# Shaping a nanobody against a MarR family regulator

The target was a MarR family transcriptional regulator from Thioalkalivibrio, or possibly one domain of it.

Target sequence: MPEATTQPEPLKTLPEETRLQALRLLAENPELTQRELADELGISLGATNYVLRALIDQGWVKAENFRKSHRKRAYLYLLTPAGLAEKLRVTRAFLALKQAKYRAIEQEIETLRRELREETGA

Starting nanobody, numbered sequentially along the chain: QVQLQESGGGLVQAGGSLRLSCAASGNTISGDVAGWYRQAPGKEREFVAGIRLDIENYADSVKGRFTISRDNAKNTVYLQMNSLKPEDTAVYYCAAHDEDTDTDYWGQGTQVTVSS

All structures and binding effects described here were computed, and none was measured.

## The CDR loops

Round 1 made four substitutions in the nanobody: D to Y at position 32, A to L at 34, H to Y at 97 and T to E at 103. H97 had rested on target P81, A82 and A85, A34 had grazed target L84, and the others had no stable partner. The combination was predicted to weaken binding and was dropped. The variant could not be placed reliably on the target, leaving the cause unclear.

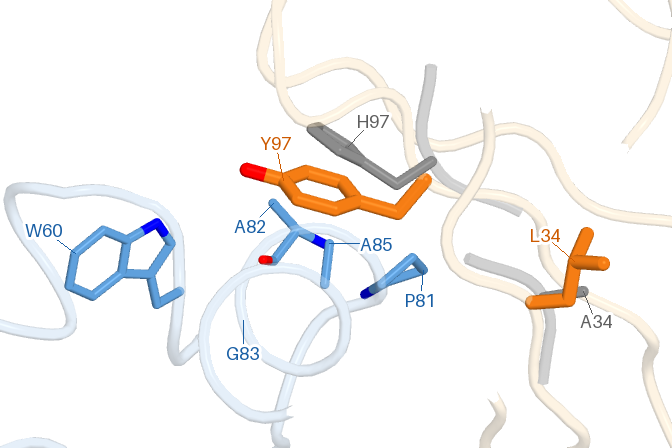
H to Y at 97 and A to L at 34, overlaid on the earlier pose near target P81, A82 and A85, with old side chains gray, new ones orange and target residues blue. Throughout, dashed lines are the polar contacts of just the one model drawn; the text goes by what most predictions agree on, which may be fewer bonds.

Round 2 changed L to G at position 53, a CDR2 site with no lasting target contact. This was expected to enhance affinity, and G53 was carried forward. The glycine found no partner either, so contacts did not explain the gain. It may have let the loop turn more easily.

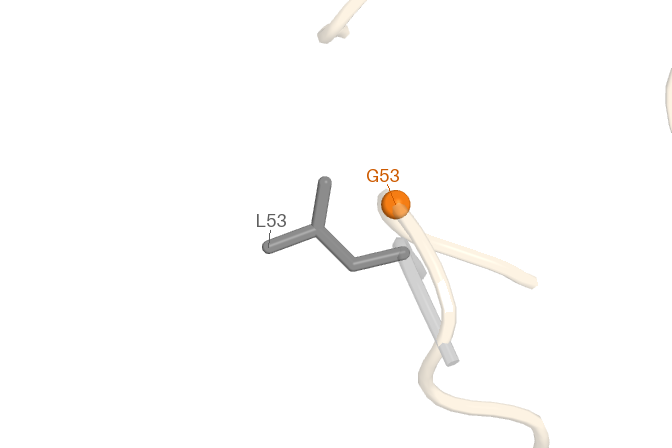
L to G at 53, with no target residue near enough to draw.

Round 3 combined S to E at position 30, A to V at 34, R to D at 52 and H to D at 97. R52 had lain against target L88 and R89, and H97 against target P81, A82 and A85. A34 had skimmed target L84, while S30 had no partner. Predicted binding weakened, and the set was discarded. The nanobody adopted a different pose, with D52 hydrogen bonding to target Q34 and Y77 and D97 just reaching target K72. The new carboxylates probably suited the largely nonpolar original site poorly.

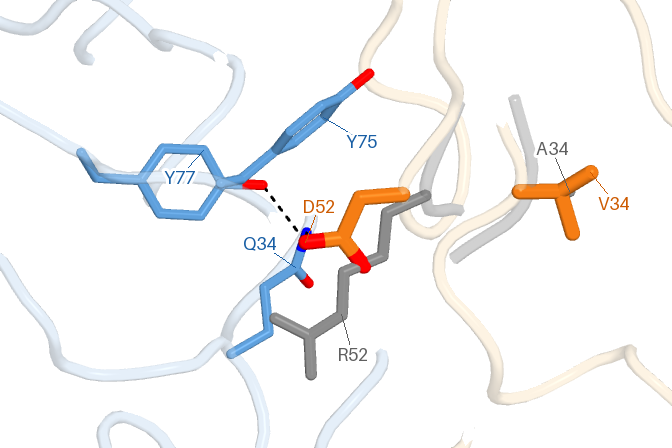
R to D at 52 and A to V at 34, with the old binder overlaid on the new pose near target Q34, Y75 and Y77.

In round 4, the substitution was E to Y at position 99, where the glutamate had only brushed target A85. Expected affinity stayed about the same, so E99 remained. The pose differed, with Y99 against target A27, P30 and L78 and hydrogen bonded to the backbone of target L79. The ring had apparently found a nonpolar patch, but in an arrangement offering no net advantage.

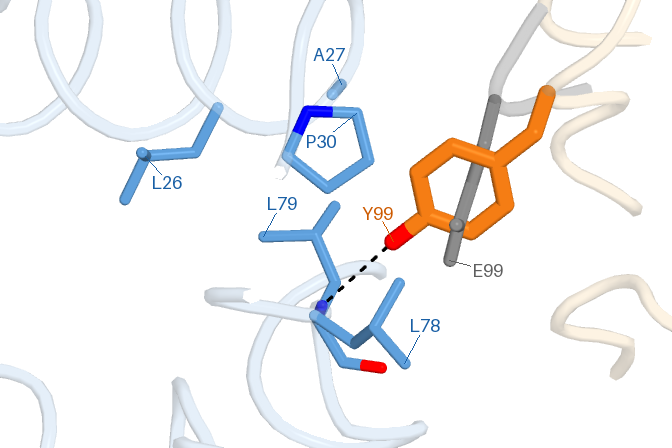
E to Y at 99, with the old binder overlaid on the new pose near target A27, P30, L78 and L79.

## CDR2 and the target helix around L84

Round 5 paired R to Q at position 52 with N to V at 57. R52 had contacted target L88 and R89, and N57 had leaned on target K87 and hydrogen bonded to it. The pair was predicted to strengthen binding and joined the best design so far. Q52 touched target L88 and hydrogen bonded to target R92, while V57 settled on target L84. Removing a positive charge near target arginines and offering valine to a leucine both made chemical sense, though their contributions could not be separated.

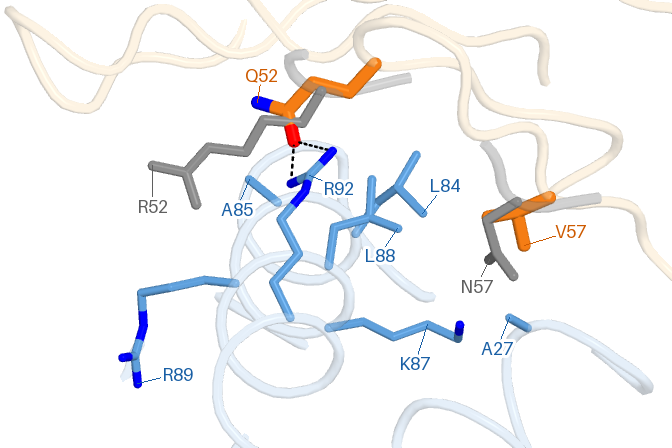
N to V at 57 and R to Q at 52, beside target L84, K87, L88, R89 and R92.

Round 6 introduced V to T at position 33, I to Y at 55, A to Y at 59 and A to N at 96. On the target, V33 had touched L84 and A85, I55 had met L88, A59 had met P30, and A96 had grazed P81. These changes were expected to reduce affinity and were not kept. T33 and N96 preserved the old contacts, but Y55 moved to target R92 and Y59 to target E28. Binder V57 left target L84, and binder D60 lost its backbone hydrogen bond with target E28. Either loss could have mattered.

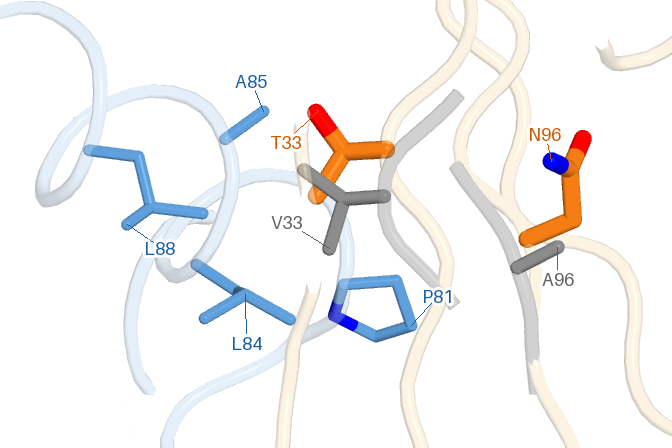
V to T at 33 and A to N at 96, with target P81, L84, A85 and L88.

Round 7 tried G to F at position 50 with I to Y at 55. The glycine had been just within reach of target L84, and the isoleucine had rested on target L88. Binding was predicted to weaken greatly, and neither was retained. F50 reached target L84 and L88, and Y55 met target R92, but binder V33 lost target L84 and binder F47 lost target A27. The ring at 50 may have acted as a wedge, making its own contacts at its neighbours' expense.

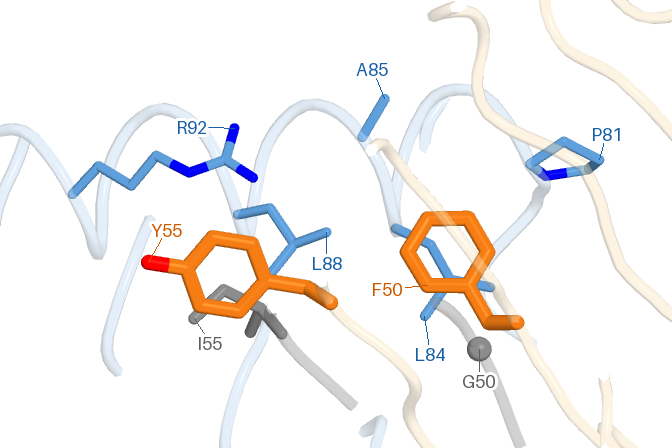
G to F at 50 and I to Y at 55, with target L84, L88 and R92.

Round 8 changed only V to R at position 57, where valine had sat against target L84. Expected affinity fell sharply, so V57 stayed. No dependable pose emerged. A long, positively charged side chain was plausibly a poor match for a site formed by target leucines and K87.

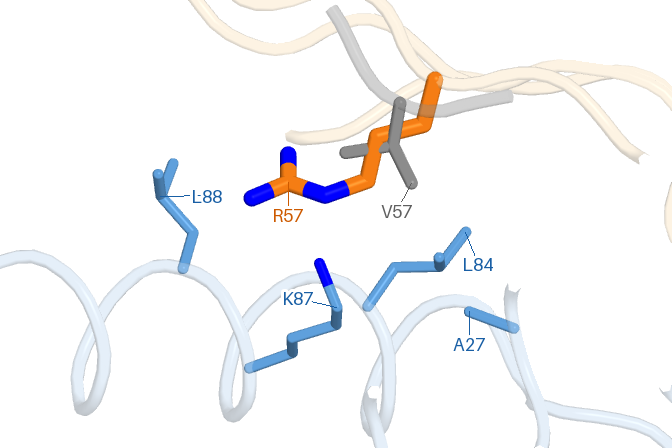
V to R at 57, near target A27, L84, K87 and L88.

## Around target P81, E28 and L88

Round 9 substituted D to S at position 104 in CDR3. The aspartate had touched target P81 and hydrogen bonded to the backbone of target A82. Predicted binding was essentially unchanged, and the substitution was not adopted. Serine kept the proline contact without the hydrogen bond, while binder E99 gained target A85 and binder Q52 lost target L88. That bond therefore seemed dispensable, or easily compensated.

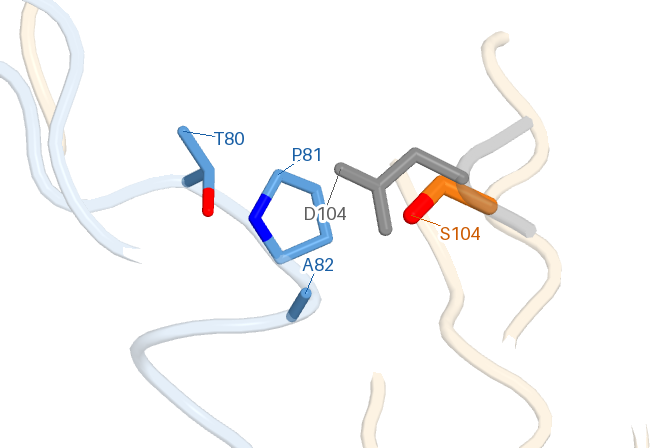
D to S at 104, beside target T80, P81 and A82.

Round 10 tested A to F at position 59, whose methyl group had met target P30. This was predicted to weaken binding, and alanine was retained. F59 lay against target E28, and the backbone hydrogen bond between that residue and binder D60 disappeared, as it had with Y59. Binder F47 also lost target A27. An aromatic ring here probably kept the two backbones apart.

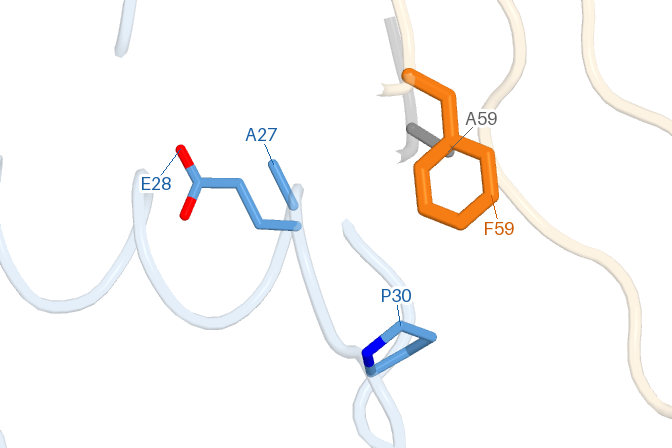
A to F at 59, with target A27, E28 and P30.

Round 11 made Q to N at position 52 and V to N at 57. Q52 had touched target L88 and hydrogen bonded to target R92, and V57 had contacted target L84. The pair was expected to reduce affinity substantially and was rejected. N52 still met target L88 but lost the bond to R92, perhaps because it was one methylene shorter. N57 exchanged target L84 for a hydrogen bond to target K87, possibly a poor trade for nonpolar burial.

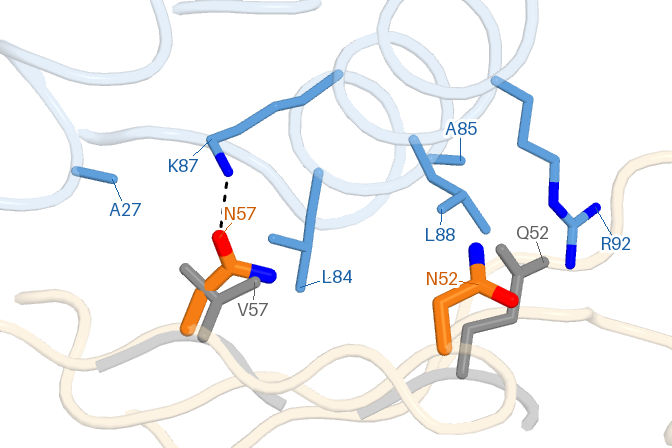
V to N at 57 and Q to N at 52, with target L84, K87, L88 and R92.

Round 12 changed A to G at position 34, which had only marginal contact with target L84. There was little change in expected affinity, and A34 stayed in place. Glycine remained just as peripheral, although binder V57 picked up target K87 and L88. The alanine methyl apparently contributed little.

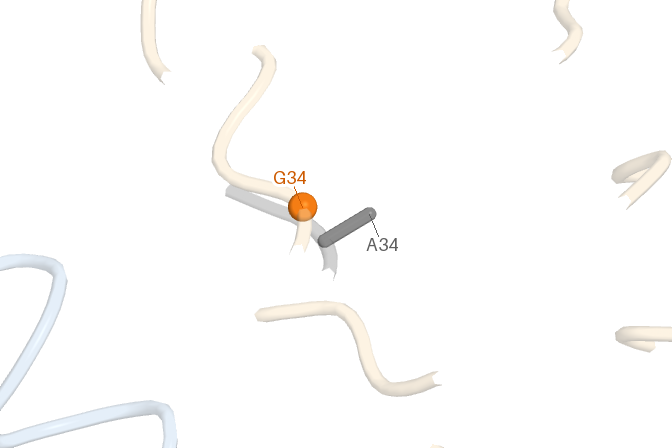
A to G at 34, with no target residue close enough to show.

Round 13 brought together V to L at position 33, A to F at 59, H to V at 97 and D to M at 104. On the target, V33 had covered L84 and A85, A59 had touched P30, H97 had spanned P81, A82 and A85, and D104 had engaged P81 and the A82 backbone. Predicted binding was far weaker, and all four were dropped. No trustworthy pose was available to explain it. F59 had been unfavourable alone, and reshaping the surface facing the start of the helix may have added to the cost.

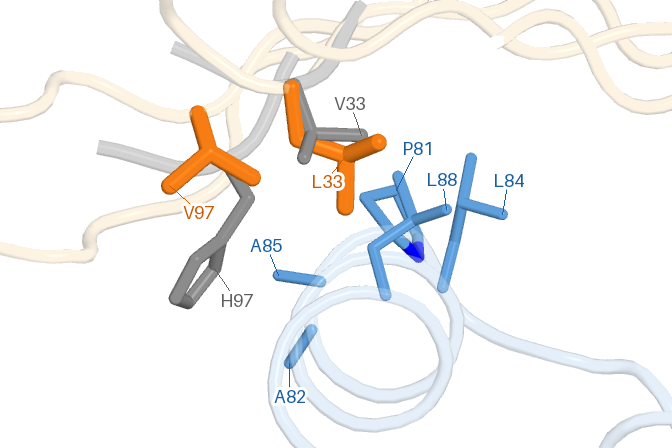
V to L at 33 and H to V at 97, overlaid on the earlier pose near target P81, A82, L84 and A85.

In round 14 came Y to P at position 58, where tyrosine had lightly brushed target A27 and E28. Binding was predicted to hold roughly steady, so Y58 was left alone. Proline skimmed target A27, while binder Y37 lost its hydrogen bond to the target T80 backbone and binder I55 lost target L88. The ring at 58 seemed to bear little of the interface.

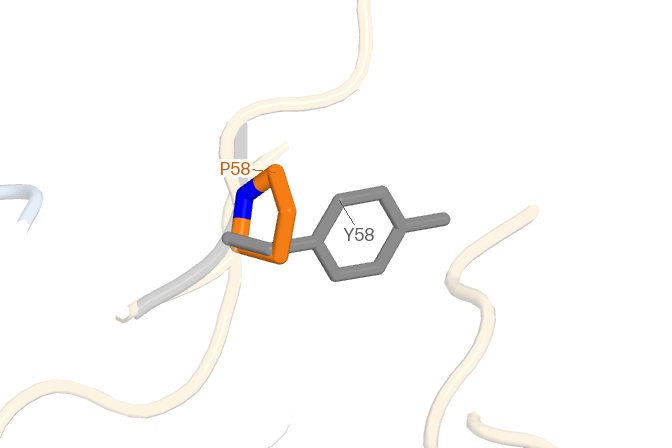
Y to P at 58, with no target residue within drawing range.

## Along the helix from target P81 to R92

Round 15 combined D to F at position 32, A to F at 34, I to L at 55 and D to S at 104. D32 had no stable partner, A34 had grazed target L84, I55 had touched target L88, and D104 had engaged target P81 and the A82 backbone. Together they were expected to enhance affinity, and all four entered the best design so far.

L55 now spanned target L88, T91 and R92, while binder F47 gained target L79 and binder V57 gained target K87. Neither new phenylalanine added a contact, and S104 kept only target P81. Binder Q52 lost target L88, and binder Y37 lost its bond to the target L79 backbone. Leucine's fit along the helix was the most visible explanation, but indirect effects from CDR1 could not be excluded.

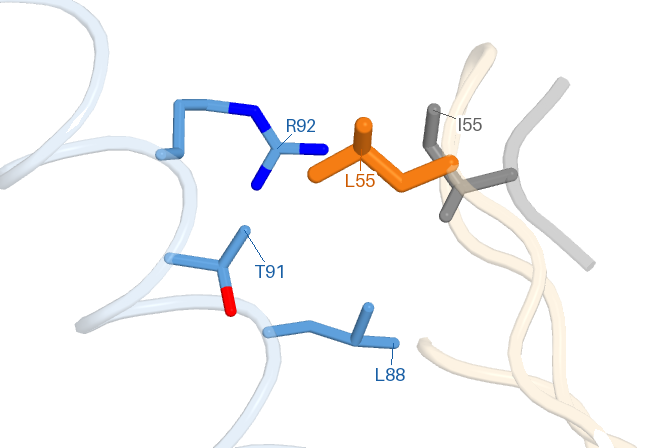
I to L at 55, beside target L88, T91 and R92.

Round 16 made G to D at both positions 35 and 50, each previously at the edge of contact with target L84. This was predicted to weaken binding severely, and both glycines were kept. The variant had no reliable placement. Carboxylates would probably have been crowded and poorly solvated so close to that leucine.

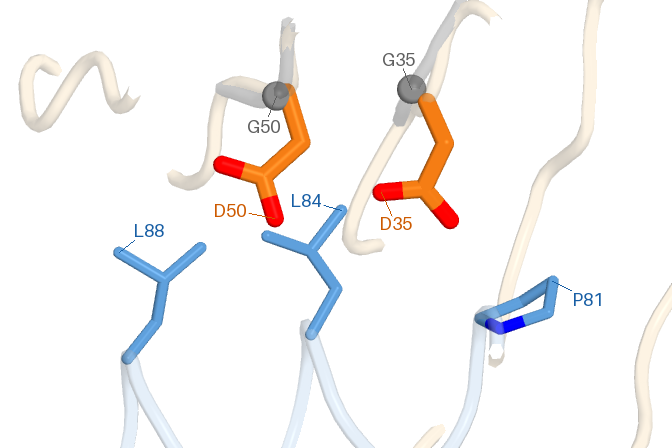
G to D at 50 and at 35, overlaid on the earlier pose near target P81, L84 and L88.

Round 17 paired Q to N at position 52 with H to D at 97. Q52 had lain against target R92, hydrogen bonding through both backbone and side chain, and H97 had covered target P81, A82 and A85. A large drop in expected affinity ruled the pair out. The pose was uncertain, but a shorter reach at 52 and a charge facing proline and alanines were both plausible causes.

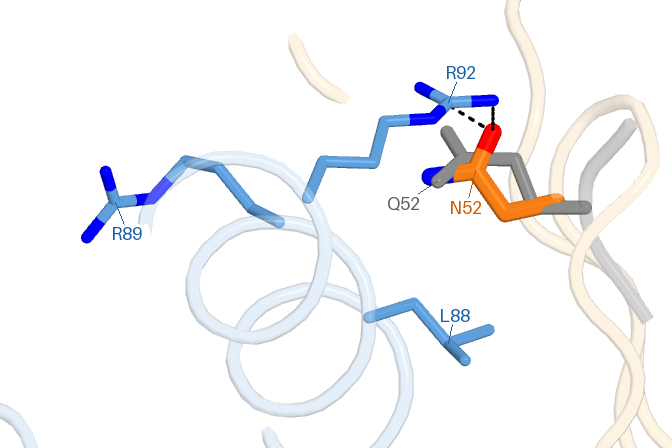
Q to N at 52, near target L88, R89 and R92.

Round 18 introduced V to I at position 57, Y to R at 58, A to P at 59 and H to Y at 97. V57 had contacted target L84, K87 and L88, Y58 and A59 had skimmed target A27 and E28, and H97 had rested on target P81, A82 and A85. The set was predicted to weaken binding and was put aside. I57 and Y97 kept their predecessors' partners, R58 had none, and P59 pressed on target E28. That glutamate lost its salt bridge to binder K63, and its backbone pairing with binder D60 gave way to a different hydrogen bond. Disturbance of this edge was the likeliest cause.

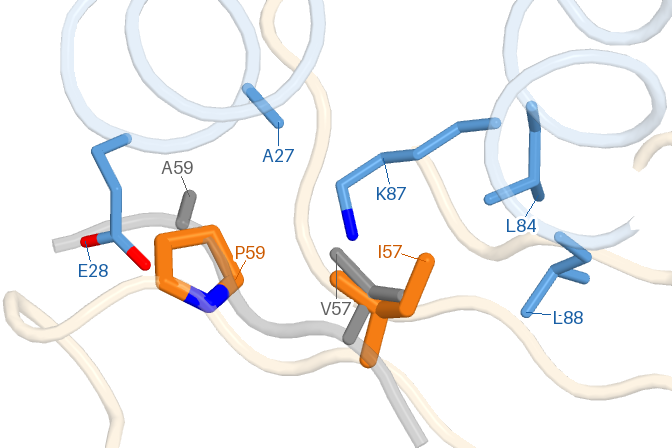
V to I at 57 and A to P at 59, with target E28, L84, K87 and L88.

Round 19 made Q to R at position 52, L to F at 55, E to Y at 99 and S to D at 104. On the target, Q52 had bonded to R92, L55 had spanned L88, T91 and R92, E99 had touched A85, and S104 had met P81. These substitutions were expected to reduce affinity greatly, and none was kept. R52 touched target L88 but brought its positive charge near target R92. F55 shifted to target T91, R92 and L95, Y99 added a hydrogen bond to the target A85 backbone, and D104 stayed on target P81. Repulsion between the arginines may have outweighed the additions.

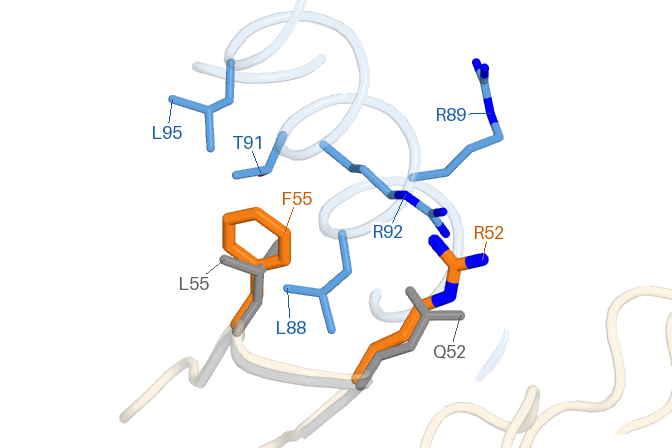
L to F at 55 and Q to R at 52, with target L88, T91, R92 and L95.

## The interface as a whole

The best design overall came from round 15 and was predicted to bind far more strongly than the start, with moderate confidence in its modelled interface. It carried F32, F34, Q52, G53, L55, V57 and S104.

Final sequence: QVQLQESGGGLVQAGGSLRLSCAASGNTISGFVFGWYRQAPGKEREFVAGIQGDLEVYADSVKGRFTISRDNAKNTVYLQMNSLKPEDTAVYYCAAHDEDTDTSYWGQGTQVTVSS

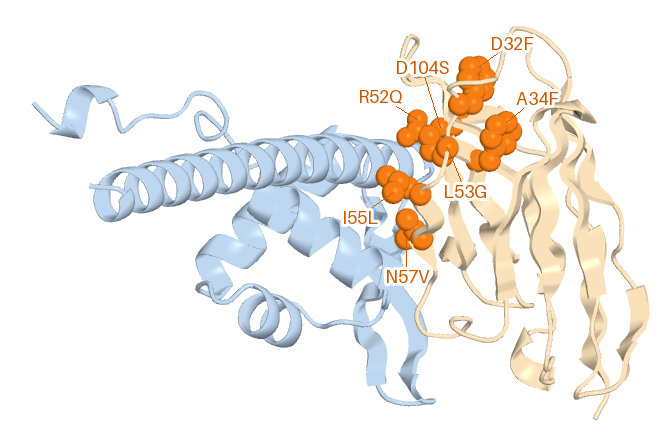
The final complex, with the target pale blue, the binder pale orange and side chains that differ from the start as orange spheres.

The predictions favoured a compact, mostly nonpolar surface against the target helix from P81 to R92. Binder V33, F47 and V57 surrounded target L84, while binder Y37, A95, H97, S104 and W106 gathered around target P81. In CDR2, the preferred combination was a neutral glutamine at 52 long enough to bond to target R92, leucine at 55 and a small hydrophobic residue at 57, although these gains came in groups. Glycine at 53 helped on its own without a steady contact. A small alanine at 59 appeared to let binder D60 and K63 hold target E28, while binder positions 34, 58 and 104 each tolerated a smaller residue.

The predictions argued most directly against arginine at binder position 57 and an aromatic ring at 59. From grouped substitutions, they also disfavoured charge or a shorter amide at 52, aspartate at 97, and bulk or charge in place of the glycines facing target L84.